Scientist: The target is a bacterial MoaD/ThiS family protein, with this sequence: MATIRIPTPLRPYTNGRSDLTVSGGTIGQVLDNLVQQYPALRAHIFNENGELRPFVNLFIGEDNINDLQGTHTPVKEEDRILLIPSIAGG

The starting minibinder is: SIEEEEKAKLKRAIKALKAIAKVLAKENPGMRKLARALISMLENAEKSDASAQGLKEFVLTIEDVIRLIIEAGKQ

Modelled complex:
Amino acid sequence: MATIRIPTPLRPYTNGRSDLTVSGGTIGQVLDNLVQQYPALRAHIFNENGELRPFVNLFIGEDNINDLQGTHTPVKEEDRILLIPSIAGG
Amino acid sequence: SIEEEEKAKLKRAIKALKAIAKVLAKENPGMRKLARALISMLENAEKSDASAQGLKEFVLTIEDVIRLIIEAGKQ
């Protein structure tokens, strides 16, 4: 299981929690499990087609997943995942 | 207007956060890639026409990440 850090503006949708332990072997699986557990997060992470929103940045360690394998990037136990929404004008 | 004053305050905060991220990129080699990514995001936010609320949420997010980088550098 990996730890995902939720930024302050999204914490109302995770019952105030900043760090969540979520299962999944890839970033995509972790995100799917996250939004199943916290359904209010879904619209903040995925578009209506189920694709990752372009202004949502995900880091595993210090690396942006876009520099790796995207949502197929493997997740190891105790990996630290950061969810960083970029500025998009709302 | 009140909105424009709030945006100006937030843009000044963004400039200060960018300066901090630049120091972190130099002083914290273990998290340098993340610190450089923050610099890029902060530069884009500096130029953006986002709402005051959008800028505020972004500043809070960047502060969260900066705190994390500082803690990782103490390891």
């Amino acid at each position: 299981m990996a730890t995902i850090r939720i930024p302050t503006p999204l914490r109302p949708y995770t019952n105030g929690r900043s760090d969540l332990t979520v299962s999944g072997g890839t970033i995509g699986q972790v995100l799917d499990n996250l939004v199943q557990q916290y359904p209010a997060l879904r619209a903040h992470i995925f578009n209506e087609n189920g694709e990752l929103r372009p202004f949502v940045n995900l880091f595993i360690g210090e690396d942006n997943i876009n520099d790796l394998q995207g949502t197929h990037t493997p997740v190891k136990e105790e990996d630290r995942i950061l969810l960083i929404p970029s500025i998009a004008g709302g | 207007s009140i909105e424009e004053e709030e945006k100006a305050k937030l843009k000044r905060a963004i400039k200060a956060l960018k300066a901090i991220a630049k120091v972190l990129a130099k002083e914290n080699p273990g998290m340098r890639k993340l610190a450089r990514a923050l610099i890029s995001m902060l530069e884009n936010a500096e130029k953006s026409d986002a709402s005051a609320q959008g800028l505020k949420e972004f500043v809070l997010t960047i502060e969260d990440v900066i705190r994390l980088i500082i803690e990782a550098g103490k390891q």

Colleague: All structures and effects here are computed predictions, and none has been confirmed by experiment.

Scientist: What happens when binder aspartate 64 goes to valine, in helix 3?

Colleague: That candidate is predicted to bind more weakly. Asp64 hydrogen-bonds to the target's Thr8, including its backbone, and forms a salt bridge with Arg11. Nonpolar valine can do neither and only grazes target Arg5 and Arg11. Binder Leu34 and Thr61 also lose some packing.

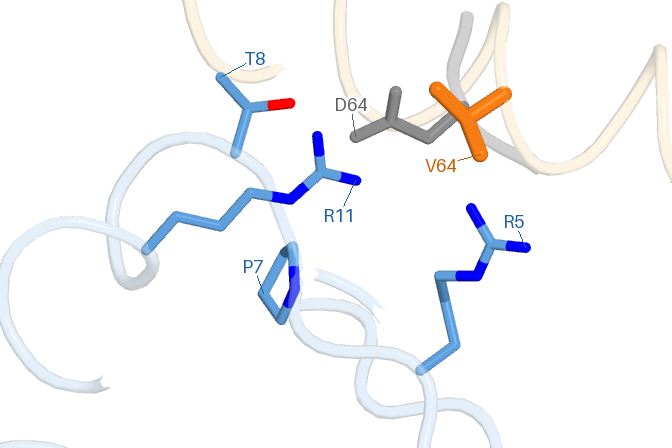
Aspartate 64 to valine, with the old side chain gray, the new one orange, and target Arg5, Pro7, Thr8 and Arg11 blue. Throughout, dashed lines are the polar contacts of just the one model drawn; some don't hold up in repeat predictions, and the text doesn't count them.

Scientist: And alanine 45 to threonine, in helix 2?

Colleague: The predicted effect is negative. Ala45 rests against target Ile87, whereas threonine makes no lasting contact, and binder Ala50 loses Ile87 too. A branched side chain may be too bulky here.

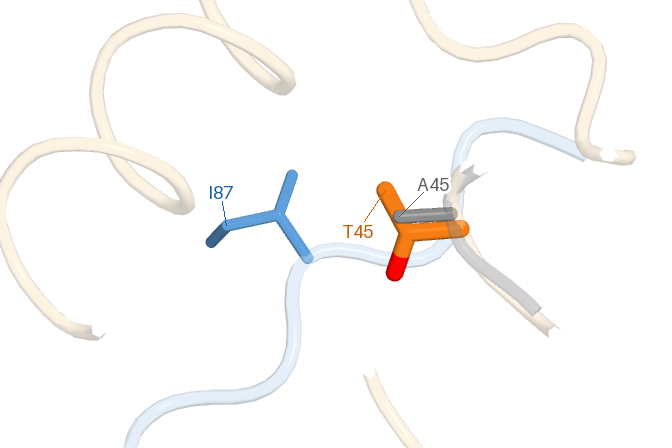
Alanine 45 to threonine, beside target Ile87.

Scientist: What about phenylalanine 58 to isoleucine, in helix 3?

Colleague: It is predicted to bind much more weakly. Phe58 lies against target Ser86 and Ile87, and with isoleucine the binder cannot be placed reliably. The broad ring probably supplies a fit that hydrophobicity alone does not.

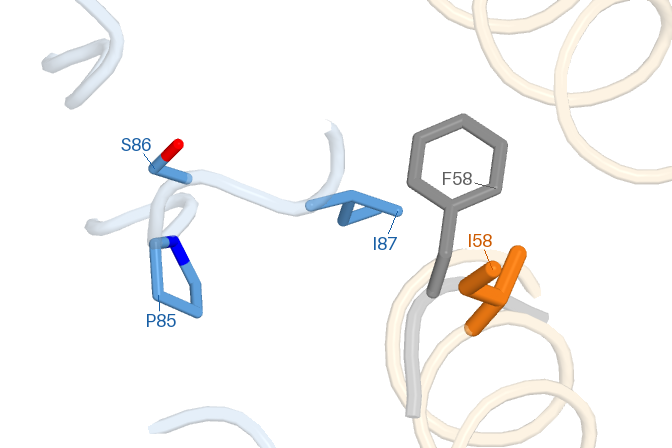
Phenylalanine 58 to isoleucine, with target Pro85, Ser86 and Ile87.

Scientist: Suppose we change lysine 33 to histidine, in helix 2.

Colleague: Predicted binding is weaker. Histidine keeps the backbone hydrogen bond and packing with target Glu62, but loses the salt bridge to Asp63. Shorter and mostly uncharged, it seems a poorer partner for this acidic loop.

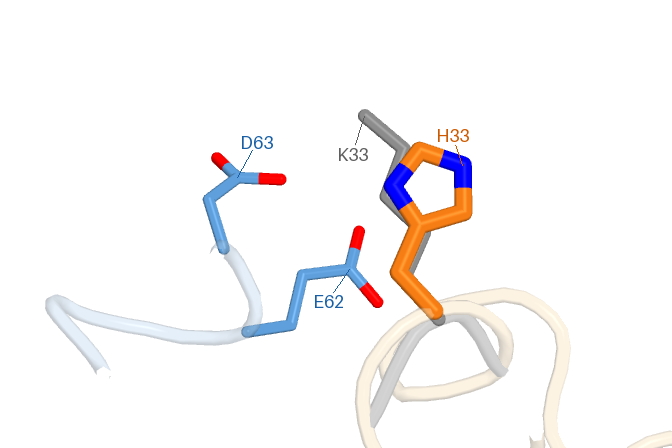
Lysine 33 to histidine, near target Glu62 and Asp63.

Scientist: How does glutamate 57 to aspartate fare, in helix 3?

Colleague: It is predicted to bind much more tightly, and becomes the baseline. Both acids sit against target Pro9, so that contact doesn't explain the gain. Perhaps the shorter side chain lets the helix settle more closely.

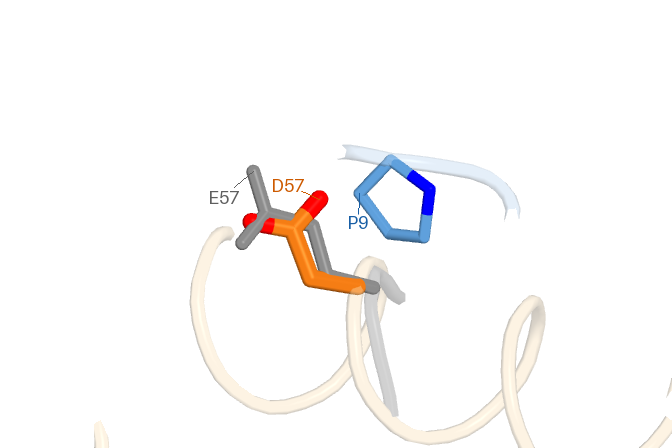
Glutamate 57 to aspartate, beside target Pro9.

Scientist: Then leucine 34 to valine, in helix 2?

Colleague: This has a negative predicted effect. Valine still touches target Phe59 and Glu62 but no longer reaches Leu82, suggesting that leucine's length matters. Elsewhere, binder Phe58 loses target Ser86, and binder Asp64 trades the baseline's salt bridge with Arg5 for hydrogen bonds to Thr8.

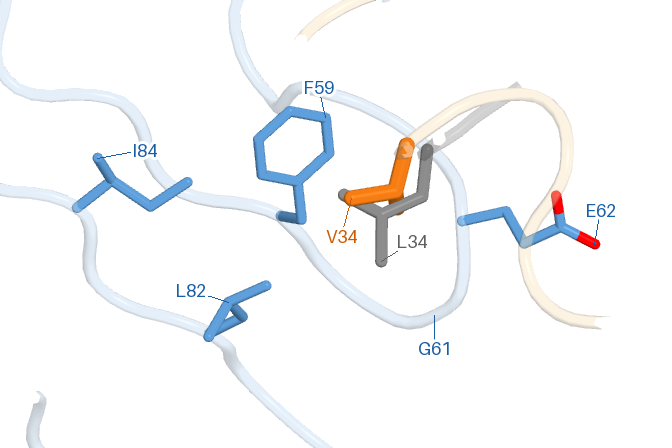
Leucine 34 to valine, with target Phe59, Gly61, Glu62, Leu82 and Ile84.

Scientist: What does glycine 30 to tyrosine do, in the loop before helix 2?

Colleague: The candidate is predicted to bind far more weakly. Glycine just brushes target Glu62, and tyrosine finds no stable partner. Binder Met41 loses target Ile84, and Phe58 loses Ser86. The loop may need a backbone shape that glycine adopts more easily.

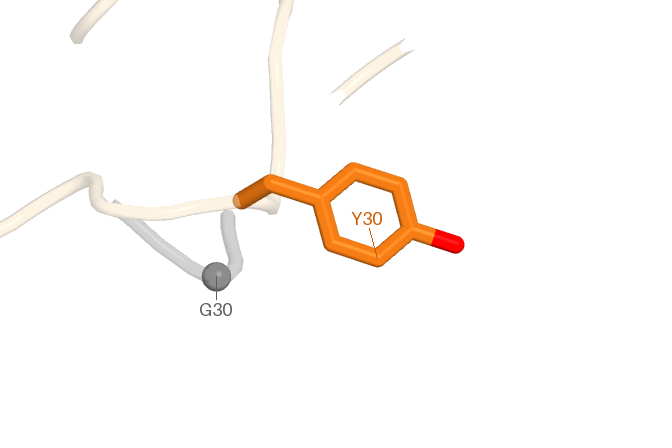
Glycine 30 to tyrosine, with no target residue near enough to show.

Scientist: And alanine 37 to arginine, in helix 2?

Colleague: The predicted effect is strongly negative. Arginine keeps alanine's contact with target Phe59, reaches Asn64 and forms a salt bridge with Asp67. However, binder Met41 comes away from target Asn57 and Phe59, and binder Phe58 from Ser86. The extra bulk probably costs more packing than the salt bridge repays.

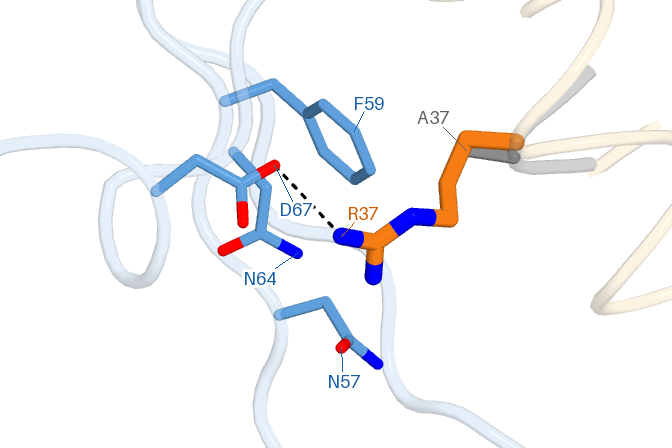
Alanine 37 to arginine, with target Asn57, Phe59, Asn64 and Asp67.

Scientist: Back at position 57, what about aspartate to methionine?

Colleague: Much weaker binding is predicted. Methionine still meets target Pro9, and binder Leu60 now does too, while binder Asp64 gives up its salt bridge with Arg5 for hydrogen bonds to Thr8. Since glutamate also trails aspartate, length may matter as well as charge.

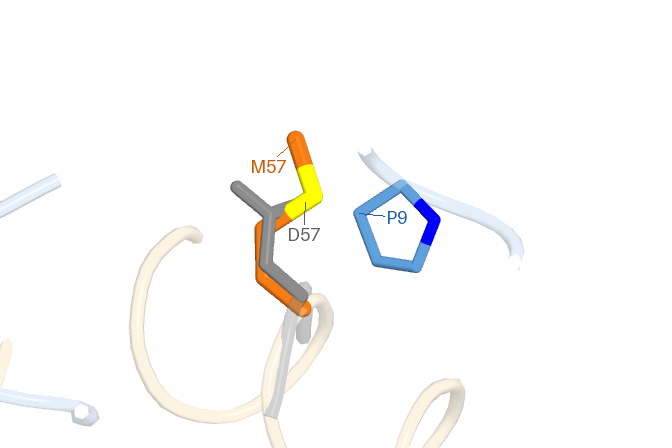
Aspartate 57 to methionine, beside target Pro9.

Scientist: How about leucine 68 to arginine, in helix 3?

Colleague: That is predicted to bind more weakly. Both residues lie against target Arg5. Arginine adds a salt bridge with Asp19, but brings positive charge close to Arg5 and Arg80, and repulsion plausibly outweighs the gain. Binder Phe58 also loses target Ser86.

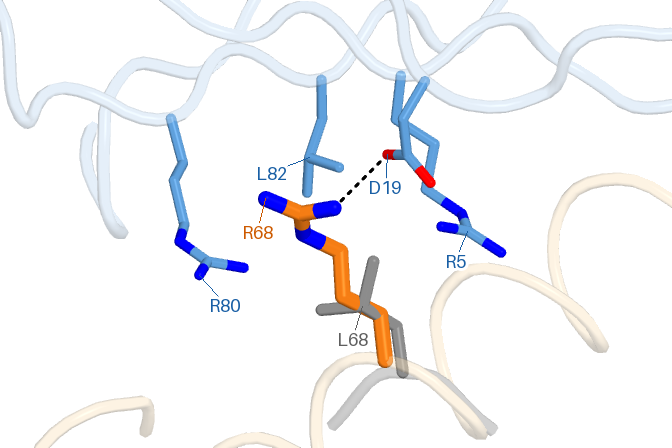
Leucine 68 to arginine, with target Arg5, Asp19, Arg80 and Leu82.

Scientist: What if aspartate 57 goes to phenylalanine?

Colleague: The predicted effect is large and negative. The ring extends beyond target Pro9 to Leu10 and Pro85, but binder Leu60 shifts from Thr8 to Pro9, and binder Asp64 again exchanges Arg5 for Thr8. As with methionine, a larger side chain seems to displace helix 3, so touching more of the target need not help.

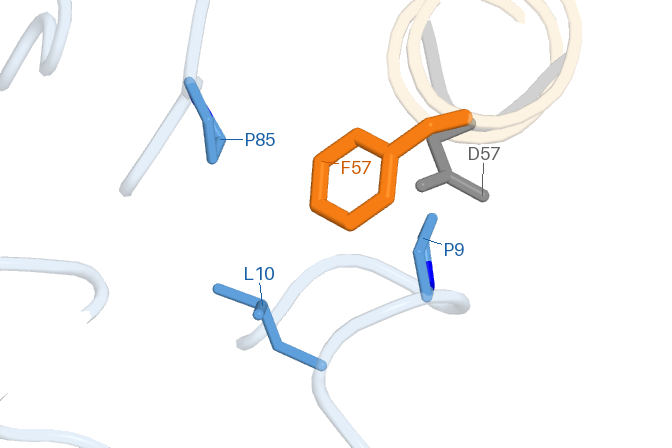
Aspartate 57 to phenylalanine, with target Pro9, Leu10 and Pro85.

Scientist: And lysine 33 to phenylalanine?

Colleague: It is predicted to bind far more weakly. Lysine engages target Glu62 and Asp63, while phenylalanine leaves no dependable arrangement of the complex. Together with histidine, this suggests that the acidic loop prefers a flexible, positive side chain to a ring.

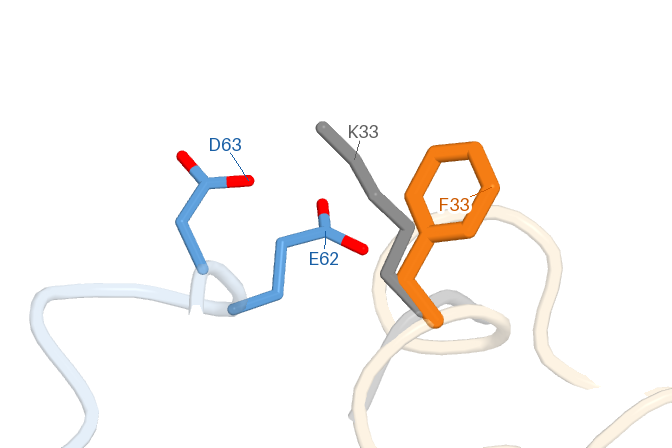
Lysine 33 to phenylalanine, near target Glu62 and Asp63.

Scientist: What comes of leucine 55 to valine, in helix 3?

Colleague: Predicted binding weakens sharply. Leucine only skims target Ile87, whereas valine sits against it, as binder Ser48 now does. Those added contacts don't account for the loss. Valine suits helices less well and might disturb the binder's own packing.

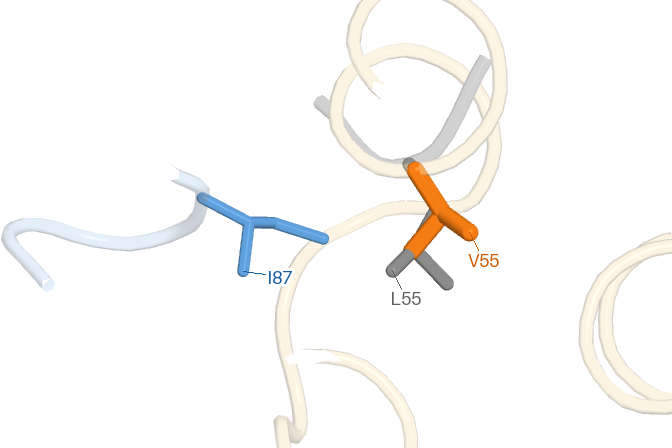
Leucine 55 to valine, beside target Ile87.

Scientist: And methionine 41 to alanine, in helix 2?

Colleague: The predicted effect is very negative. Met41 spans Asn57, Phe59 and Ile84 on the target's strands, and with alanine the binder's position becomes uncertain. Removing that long side chain probably leaves a hollow in the interface.

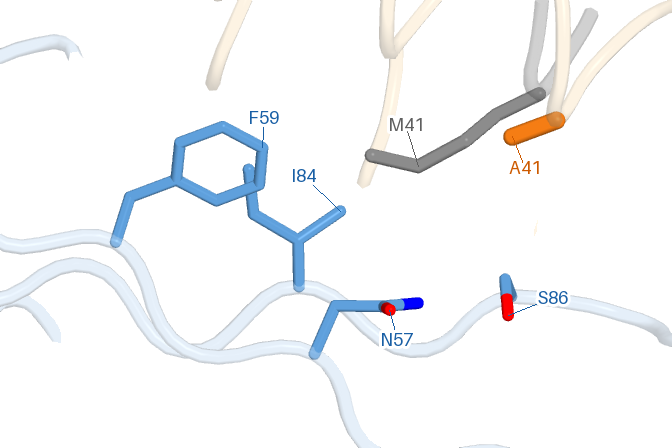
Methionine 41 to alanine, with target Asn57, Phe59, Ile84 and Ser86.

Scientist: What about alanine 35 to leucine, in the same helix?

Colleague: This candidate is predicted to bind more tightly, so it becomes the baseline, keeping Asp57. Neither residue consistently touches the target, leaving the gain unexplained by contacts. Leucine might steady the binder's fold.

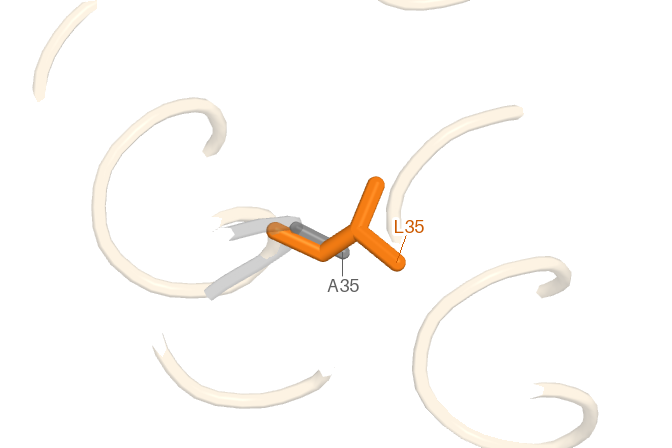
Alanine 35 to leucine, with no target residue close enough to draw.

Scientist: And alanine 13 to arginine, in helix 1?

Colleague: The predicted effect is positive, and this substitution joins the baseline. Neither alanine nor arginine holds a contact with the target here, so any benefit is presumably indirect, perhaps through the binder's helix stability or overall charge.

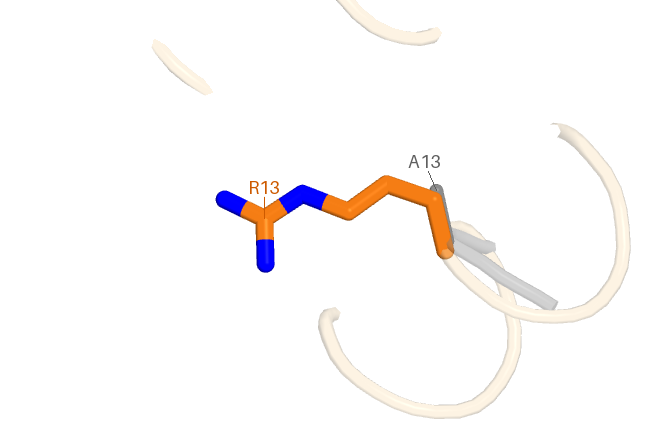
Alanine 13 to arginine, with no target residue within drawing range.

Scientist: Which design comes out best overall?

Colleague: The one combining glutamate 57 to aspartate, alanine 35 to leucine and alanine 13 to arginine. It is predicted to bind much more tightly than the start, with a confidently modelled interface. Its sequence is: SIEEEEKAKLKRRIKALKAIAKVLAKENPGMRKLLRALISMLENAEKSDASAQGLKDFVLTIEDVIRLIIEAGKQ

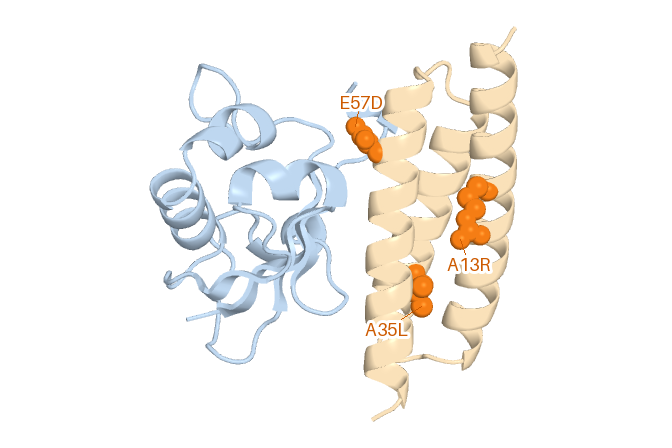
The whole final complex, with the target pale blue, the binder pale orange, and side chains that differ from the start as orange spheres.

Scientist: So what does this target want from a binder?

Colleague: The predictions favor close nonpolar packing flanked by matching charges. Binder Met41 supplies length across target Asn57, Phe59 and Ile84, Leu34 reaches Leu82, and Phe58 lays a ring against Ser86 and Ile87. Binder Thr61 and Val65 also meet Ile84, though no substitution probes them. Small alanines are favored at binder positions 37 and 45, with glycine at 30 and leucine at 55.

Around that patch, the predictions favor binder Lys33 facing the target's acidic Glu62 and Asp63, binder Asp64 pairing with Arg5 and Arg11, uncharged Leu68 against Arg5, and short Asp57 beside Pro9. Binder Leu35 and Arg13 appear to help indirectly.

They argue against trimming the large packing residues, adding bulk at the small positions, putting rings at binder position 33, and placing positive charge near target Arg5 and Arg80. An extra salt bridge or contact is not predicted to pay when it unsettles the existing fit.